# Nanobody edits against the flagellar assembly factor FliW

Target, FliW from Paenibacillus: MISRQFSFKGSILGFEDFDAFDLKEIEGTSFYQLEALDNSEIKFVVINPFDWKNDYSFILDNSCKEGLKLNDPNDALVMNIVTIKDPFTSSTVNYAAPLVMNVDNGLAMQFVIQDNKTYSSKTPLFDAVKEGGE

Starting nanobody, numbered sequentially along the chain: QVQLVESGGGVVQAGGSLRLSCAASGSTDIILVMAWYRQAPGNVRRLVAAISDDGIILNYEDSVRGRFTISRDNAENTVSLQMNSLKPEDTAIYYCNVLLRTRNRKSLESSWGQGTQVTVSS

Folding the sequences together gives this model.
């Protein structure tokens, strides 16, 4: 179990009043929780997108790299916010605006991908094609 | 606090079958996913199969696909794993796992059973 703090500096859209978040794994699952340090009511369920969509890719612009002080691409940790729905299988992922975290220095931001046709903010978490054929 | 009780483990000859069962009790939290994991000696615990609250099978480990069947009874809060055509490499401790949405915190939690041993002899 890994727990790590990141400073988003108000970059999470709709949650600009919150800076510091704690990221922790939900043990034995592929889900993580991101929780604001100064308000436990502000929580996000997040996933590592590369485990769920193996062709996921985007280009970090220079402003993002400079703001995060990313000197080594291996320091970048990417997570995407999940909206949990009822039923659970109708849950969605925001692939259009990943969270990018520098694990070396704890700086982070929500990065909005500028190519507005490639990824949706409400992509189904589960692939309907894989539900057992037929 | 949810409590998970596994049953159905044991010793079986290669080619045989076992059915594992796990019952969840003691909580009013919403159970989103019920799953089976296994841990062979000297290895990490790995997902075997998972099933959602609406009965959709979310995953099977490739090595068990076509041999194992996960099923879920929401009225009894029970998950089962039918294991057919068992092989010596299926020998492991099998753990029941649930993913919960807590009513009071709007967060996710997981909980684990104590494990049940499955031994497949050649």
């Amino acid at each position: 179990m890994i727990s790590r703090q990141f400073s988003f500096k108000g970059s999470i859209l709709g949650f600009e009043d919150f800076d510091a978040f704690d990221l922790k794994e939900i043990e034995g699952t592929s889900f993580y929780q991101l929780e604001a340090l100064d308000n436990s009511e502000i929580k996000f369920v997040v996933i590592n997108p590369f485990d769920w969509k193996n062709d996921y890719s985007f280009i970090l612009d220079n402003s993002c790299k400079e703001g995060l002080k990313l000197n080594d691409p291996n320091d970048a940790l990417v997570m995407n916010i999940v909206t949990i729905k009822d039923p659970f299988t109708s849950s969605t992922v925001n692939y259009a605006a990943p969270l990018v975290m520098n694990v070396d220095n704890g700086l982070a931001m929500q990065f909005v991908i500028q190519d507005n046709k490639t990824y949706s903010s409400k992509t189904p978490l589960f692939d309907a094609v894989k539900e057992g054929g037929e | 606090q949810v409590q998970l009780v596994e049953s159905g483990g044991g010793v079986v000859q290669a080619g045989g079958s076992l059915r594992l069962s796990c019952a969840a009790s003691g909580s009013t939290d919403i159970i989103l996913v019920m799953a089976w994991y296994r841990q062979a000696p000297g290895n990490v615990r790995r997902l075997v199969a998972a099933i959602s609250d609406d009965g959709i099978i979310l995953n099977y480990e490739d090595s068990v696909r076509g041999r194992f069947t996960i099923s879920r009874d929401n009225a009894e809060n029970t998950v089962s794993l039918q294991m057919n055509s068992l092989k010596p490499e299926d020998t492991a401790i099998y753990y029941c796992n649930v993913l919960l949405r807590t009513r009071n915190r709007k967060s996710l939690e997981s909980s684990w059973g104590q494990g049940t041993q499955v031994t497949v002899s050649s």

All structures and all changes in binding described here were computed, not measured.

## The CDR3 contacts and their neighbours

Step 1 changed binder Leu58 to Ile and Leu108 to Tyr. Leu58 had rested on FliW Phe126, and Leu108 on FliW Ile26, Phe31 and Val45. The variant ranked lower and was dropped. It could not be placed reliably, perhaps because tyrosine crowded that hydrophobic patch.

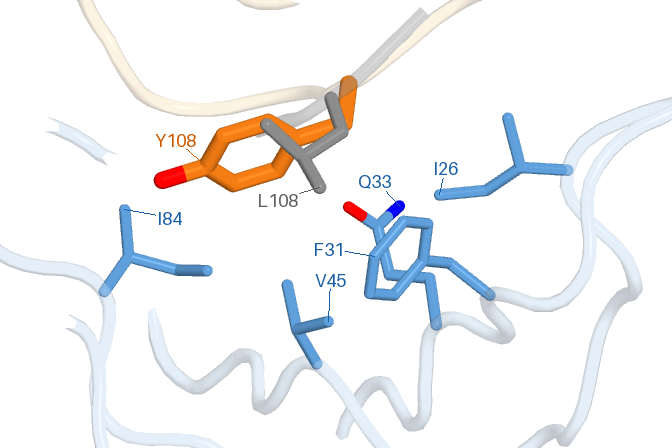
Leu108 to Tyr beside FliW Ile26, Phe31 and Val45, with the old side chain gray, the new one orange and the target blue. The close-ups each come from a single predicted structure, whose polar contacts are dashed; some don't hold up in repeat predictions, and the text doesn't count them.

Step 2 changed Lys106 to Asn, at a binder position without lasting target contact. The edit was predicted to be beneficial, and the variant became the parent. Asn106 only grazed FliW Gln33, Lys43, Phe44 and Val45, so removing a positive charge near Lys43 may have mattered more.

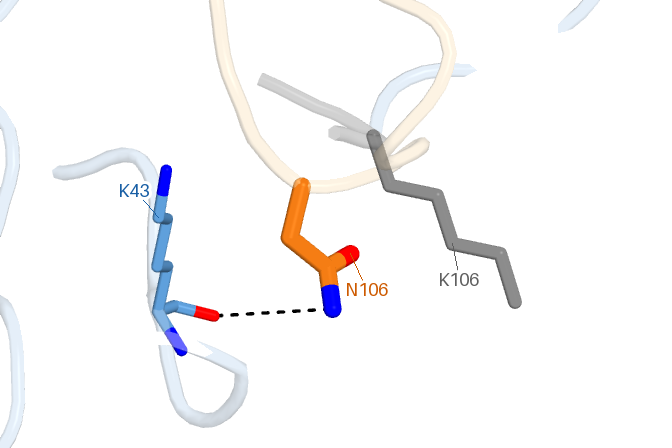
Lys106 to Asn near FliW Lys43, with the old binder overlaid on the new pose.

Step 3 combined Asp54 to Met, Arg101 to Gln and Leu108 to Phe. Asp54 had touched FliW Pro87 and hydrogen-bonded to Thr89, Arg101 had lain against FliW Ile84 and bonded to its backbone, and Leu108 had covered its patch and Ile84. The set was predicted to be highly damaging. No dependable binding geometry emerged to reveal the cause.

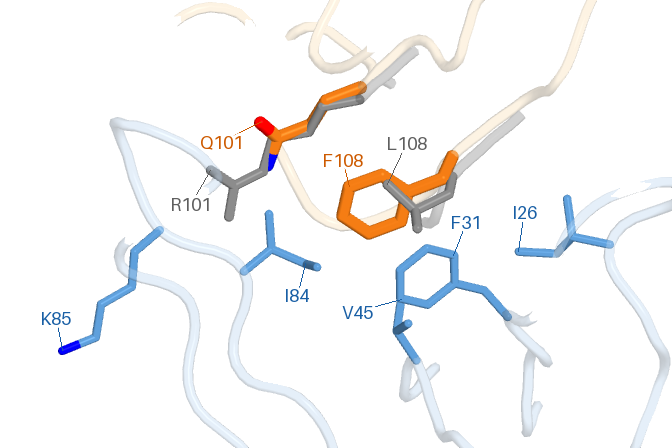
Leu108 to Phe and Arg101 to Gln, overlaid on the parent's pose near FliW Phe31, Val45 and Ile84.

In step 4, Arg101 to Tyr altered the residue facing FliW Ile84, and Thr102 to Asp altered one with no stable contact. The pair ranked higher and was carried forward. Tyr101 lay against Ile84 without the backbone bond, binder Leu32 now reached Ile84 too, and Asp102 remained unengaged. Better nonpolar burial was a plausible reason, though neither edit was tested alone.

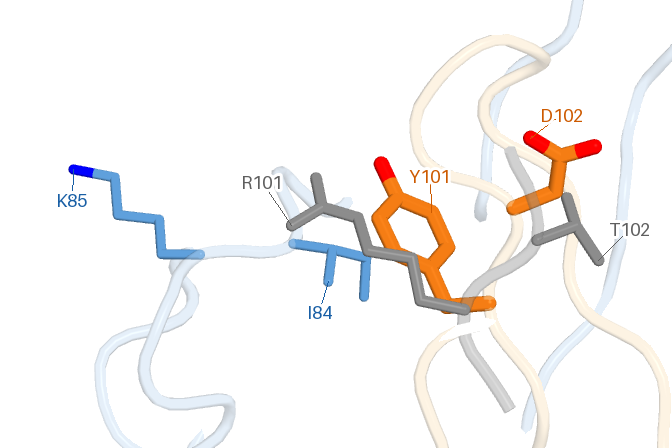
Arg101 to Tyr and Thr102 to Asp near FliW Ile84 and Lys85.

Step 5 paired Leu58 to Ile, at FliW Phe126, with Leu108 to Val, at FliW Ile26, Phe31 and Val45. This was predicted to be harmful, and the parent stayed. Ile58 kept Phe126, and its backbone bonded to FliW Lys130. Val108 retained a backbone bond to FliW Gln33 but lost Phe31, suggesting that it was too short.

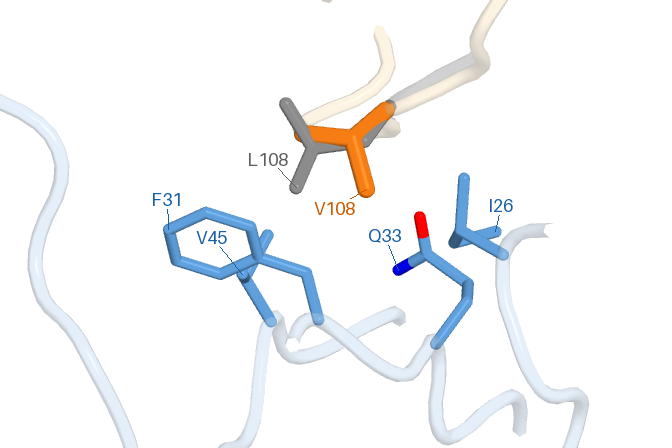
Leu108 to Val beside FliW Ile26, Phe31, Gln33 and Val45.

Step 6 made the edits Ile56 to Tyr, Leu99 to Tyr and Leu108 to Phe. Ile56 had leaned on FliW Thr89, while both leucines had met FliW Phe31. The variant ranked far lower. Its placement was uncertain, and the added rings may have overfilled the space around Phe31.

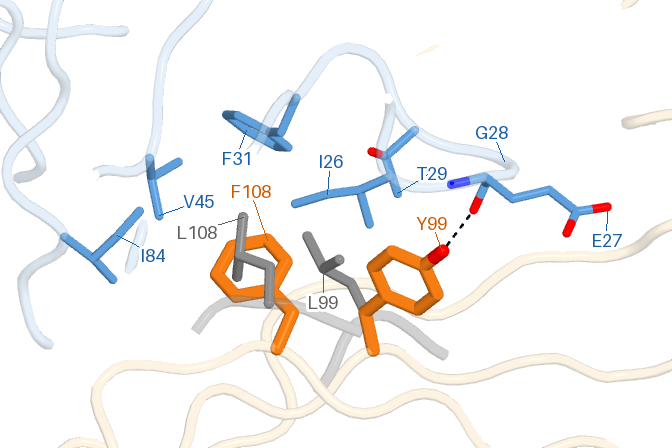
Leu108 to Phe and Leu99 to Tyr near FliW Ile26, Phe31 and Val45.

## The edge at FliW Glu41 and Lys43

Step 7 changed Arg105 to Phe, where the arginine had sat close to the like charge of FliW Lys43. The edit was predicted to be neutral and was not kept. Phe105 settled against FliW Glu41, binder Ile57 reached FliW Gly133, and the Asn106 backbone bonded to FliW Gln33, evidently to little effect.

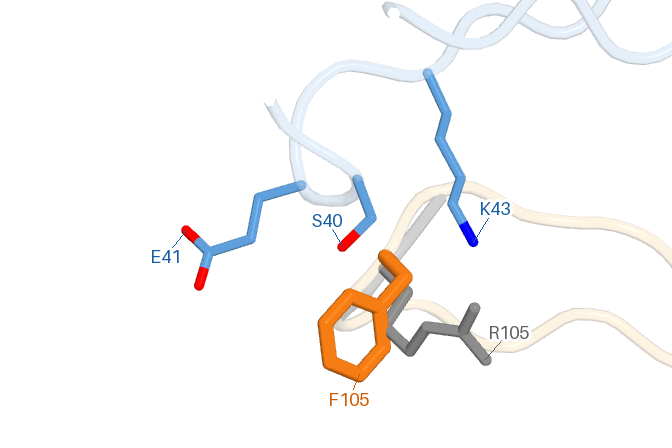
Arg105 to Phe near FliW Ser40, Glu41 and Lys43.

Step 8 reversed the same charge with Arg105 to Glu. The ranking hardly moved, and the parent stood. Glu105 formed a salt bridge with FliW Lys43, but such pairs often contribute little when exposed to water.

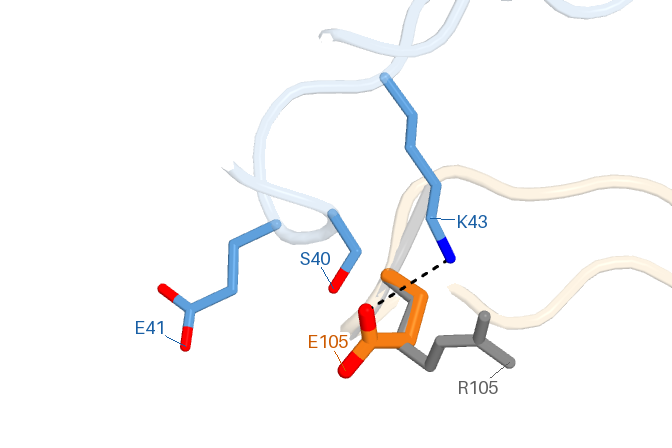
Arg105 to Glu near FliW Ser40, Glu41 and Lys43.

## CDR2 and the flanking loops

Step 9 shortened Ile56 to Val at the contact with FliW Thr89. This was predicted to be harmless but was not adopted. Valine still reached Thr89, so the extra methyl group seemed dispensable.

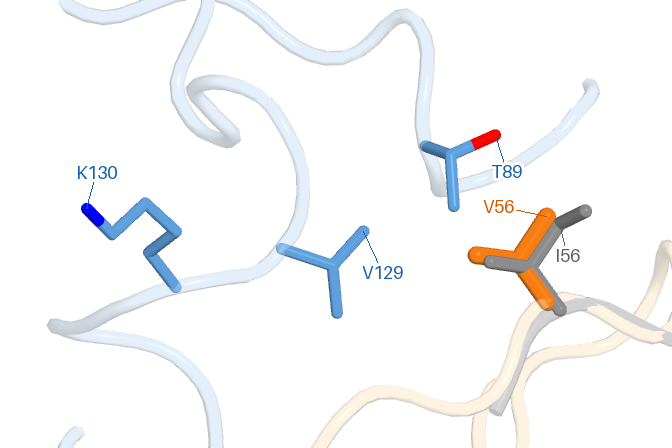
Ile56 to Val near FliW Thr89, Val129 and Lys130.

Step 10 introduced Leu58 to Gln, Leu99 to Ile and Ser107 to Gln. The leucines had contacted FliW Phe126 and Phe31, respectively, and Ser107 had brushed FliW Gln33 and Lys43. A strongly deleterious effect was predicted. No trustworthy complex resulted, possibly because both contacts with aromatic rings were disturbed.

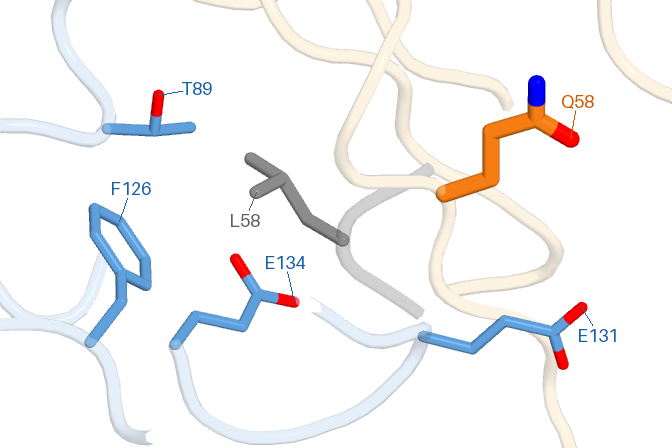
Leu58 to Gln, overlaid on the parent's pose near FliW Thr89 and Phe126.

Step 11 changed Asn59 to Arg and Leu108 to Glu. Asn59 had skimmed FliW Glu131 and Glu134, and Leu108 had occupied the hydrophobic patch. The variant ranked far lower. Its position was unresolved, but burying a carboxylate against FliW Ile26, Phe31 and Val45 would probably be costly.

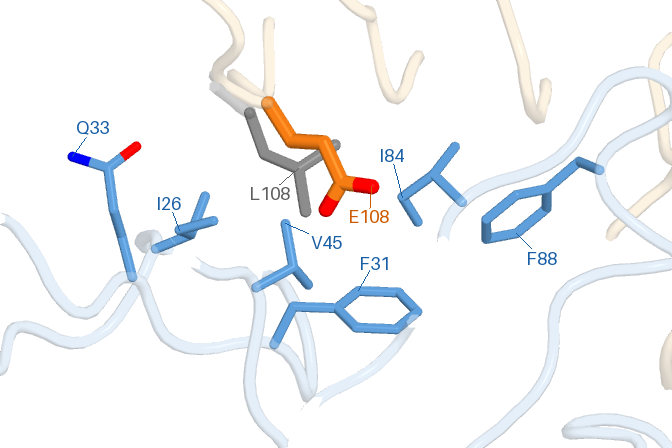
Leu108 to Glu beside FliW Ile26, Phe31 and Val45.

Step 12 comprised Asp54 to Glu, Arg105 to Gly and Asn106 to Ser. Asp54 had engaged FliW Pro87 and Thr89, Arg105 had neighboured FliW Lys43, and Asn106 had by now been modelled bonding to the Lys43 backbone. Together the edits were predicted to be very harmful. Glu54 preserved the aspartate's contacts, whereas Gly105 and Ser106 made only glancing ones. The lost bond and a more flexible CDR3 were possible causes.

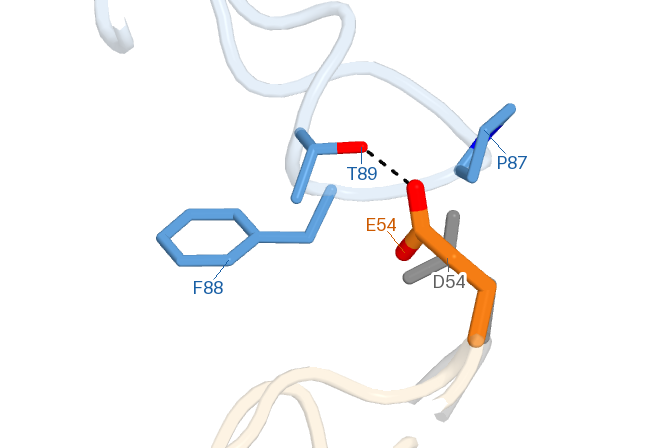
Asp54 to Glu beside FliW Pro87, Phe88 and Thr89.

Step 13 applied Val33 to Tyr, Asn106 to Glu and Ser110 to Thr. Val33 had abutted FliW Phe88, while Asn106 and Ser110 had bonded to the backbones of FliW Lys43 and Glu27, respectively. The design ranked much lower, without a credible docking. Tyrosine may have crowded Phe88, and glutamate could not donate a hydrogen bond as asparagine could.

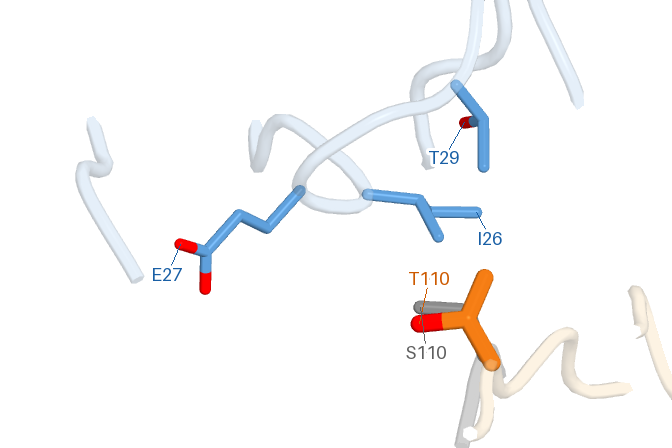
Ser110 to Thr near FliW Ile26, Glu27 and Thr29.

In step 14 the edits were Leu99 to Phe, Tyr101 to Met and Ser107 to Tyr. The old residues had met FliW Phe31, met FliW Ile84, and lightly touched FliW Gln33 and Lys43, respectively. The combination was predicted to be severely damaging. The model was too uncertain to explain why.

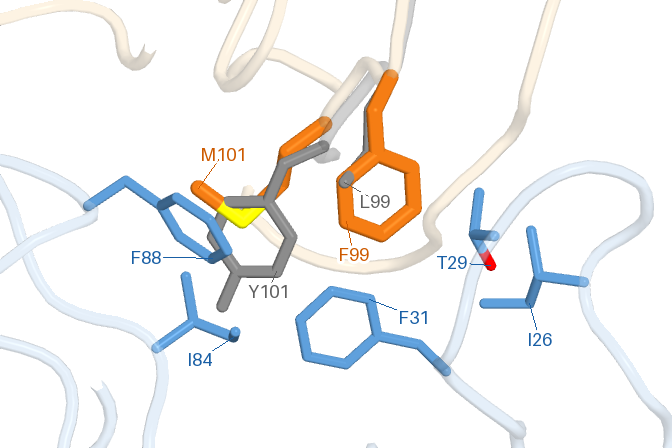
Leu99 to Phe and Tyr101 to Met near FliW Phe31, Ile84 and Phe88.

Step 15 changed Ile57 to Val, where the parent had no persistent target contact. The edit was predicted to be tolerated and was not retained. Valine made no contact either, which probably explained the unchanged ranking.

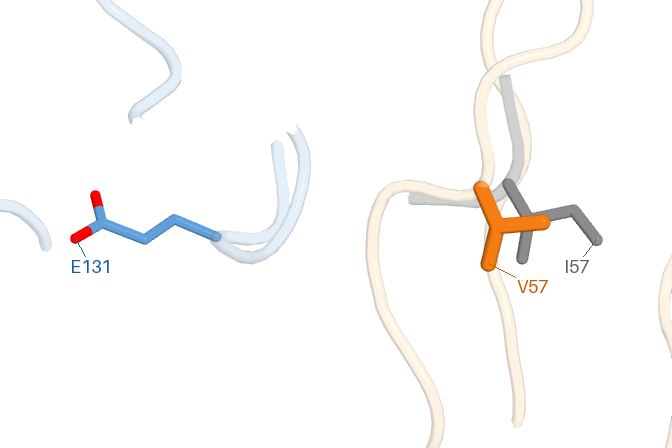
Ile57 to Val near FliW Glu131.

Step 16 joined Leu58 to Ile, Arg105 to Tyr and Ser110 to His, at positions facing FliW Phe126, Lys43 and the Glu27 backbone, respectively. The variant ranked far below the parent. His110 kept the backbone bond and pressed against Glu27, Tyr105 met FliW Glu41, and Ile58 left Phe126 to graze FliW Glu131. Binder Ile57 gained Phe126 and, along with Asp54, lay against FliW Thr89, but Ile56 lost Thr89 and Leu99 lost FliW Phe31. The binder appeared to have shifted at the expense of its hydrophobic contacts.

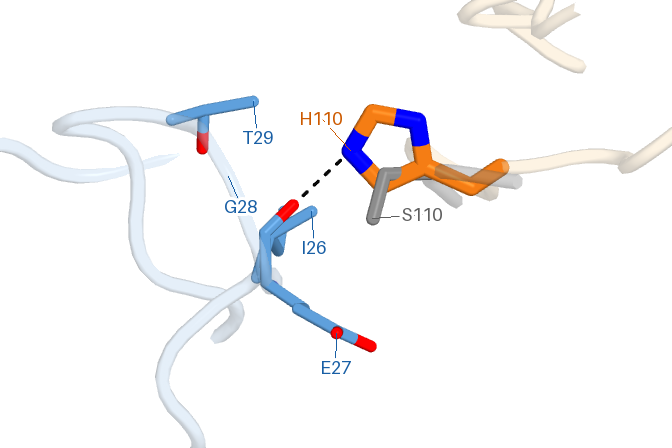
Ser110 to His near FliW Ile26, Glu27, Gly28 and Thr29.

## CDR1 and the FliW loop around Asp86

Step 17 combined Ile30 to Arg, Gly55 to Leu and Arg105 to Phe. Neither Ile30 nor Gly55 had held a target contact, and Arg105 had been near FliW Lys43. The set was predicted to be advantageous and was kept. Arg30 lay along FliW Asp86, formed a salt bridge with it and bonded to the FliW Lys85 backbone. Leu55 stayed unengaged, Phe105 met FliW Glu41, and Asp54 gained packing against FliW Thr89. Since Phe105 alone had been neutral, Arg30 was the likeliest contributor, perhaps by offsetting repulsion between binder Asp53 and Asp86, although it was never isolated.

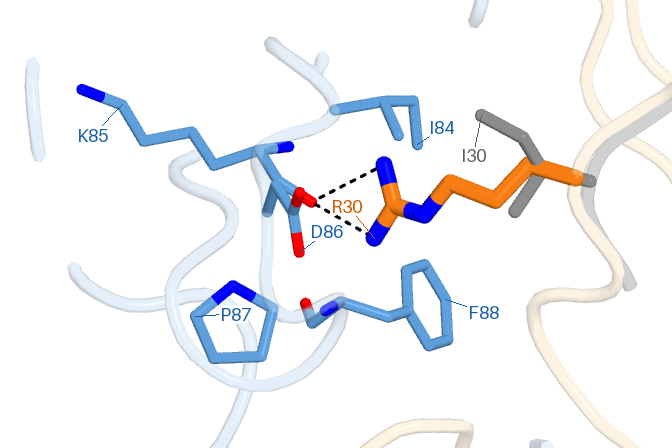
Ile30 to Arg beside FliW Lys85, Asp86 and Pro87.

## The whole interface

The step 17 design was the best overall and ranked far higher than the start, with a moderately confident predicted interface. It carried Arg30, Leu55, Tyr101, Asp102, Phe105 and Asn106.

Final sequence: QVQLVESGGGVVQAGGSLRLSCAASGSTDRILVMAWYRQAPGNVRRLVAAISDDLIILNYEDSVRGRFTISRDNAENTVSLQMNSLKPEDTAIYYCNVLLYDRNFNSLESSWGQGTQVTVSS

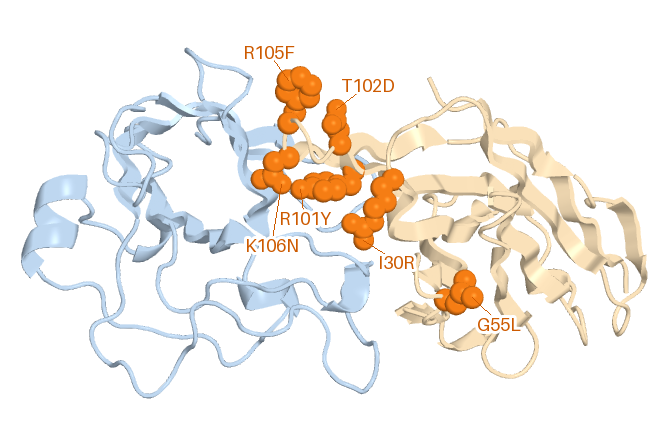
The final complex, with FliW pale blue, the nanobody pale orange and side chains that differ from the start as orange spheres.

The predictions favored binder leucines at 108, against FliW Ile26, Phe31 and Val45, at 99, against Phe31, and at 58, against Phe126. Every variant replacing one ranked lower, though always with other edits present. Binder Leu32, Val33 and Tyr101 supplied further nonpolar cover for FliW Ile84 and Phe88.

Around these, the models favored Arg30 opposite FliW Asp86, Asp54 bonded to FliW Thr89, and small polar side chains, Asn106 and Ser110, bonded to the target backbone. Binder Tyr37 and Asp53 held the backbone at FliW Gly28 and Phe88. Valine sufficed at binder positions 56 and 57, and position 105 accepted Arg, Glu or Phe.

The predictions argued against lysine at 106 and, less directly, against aromatic rings at 33, 99 or 108, a shorter or charged residue at 108, and Gly105 together with Ser106.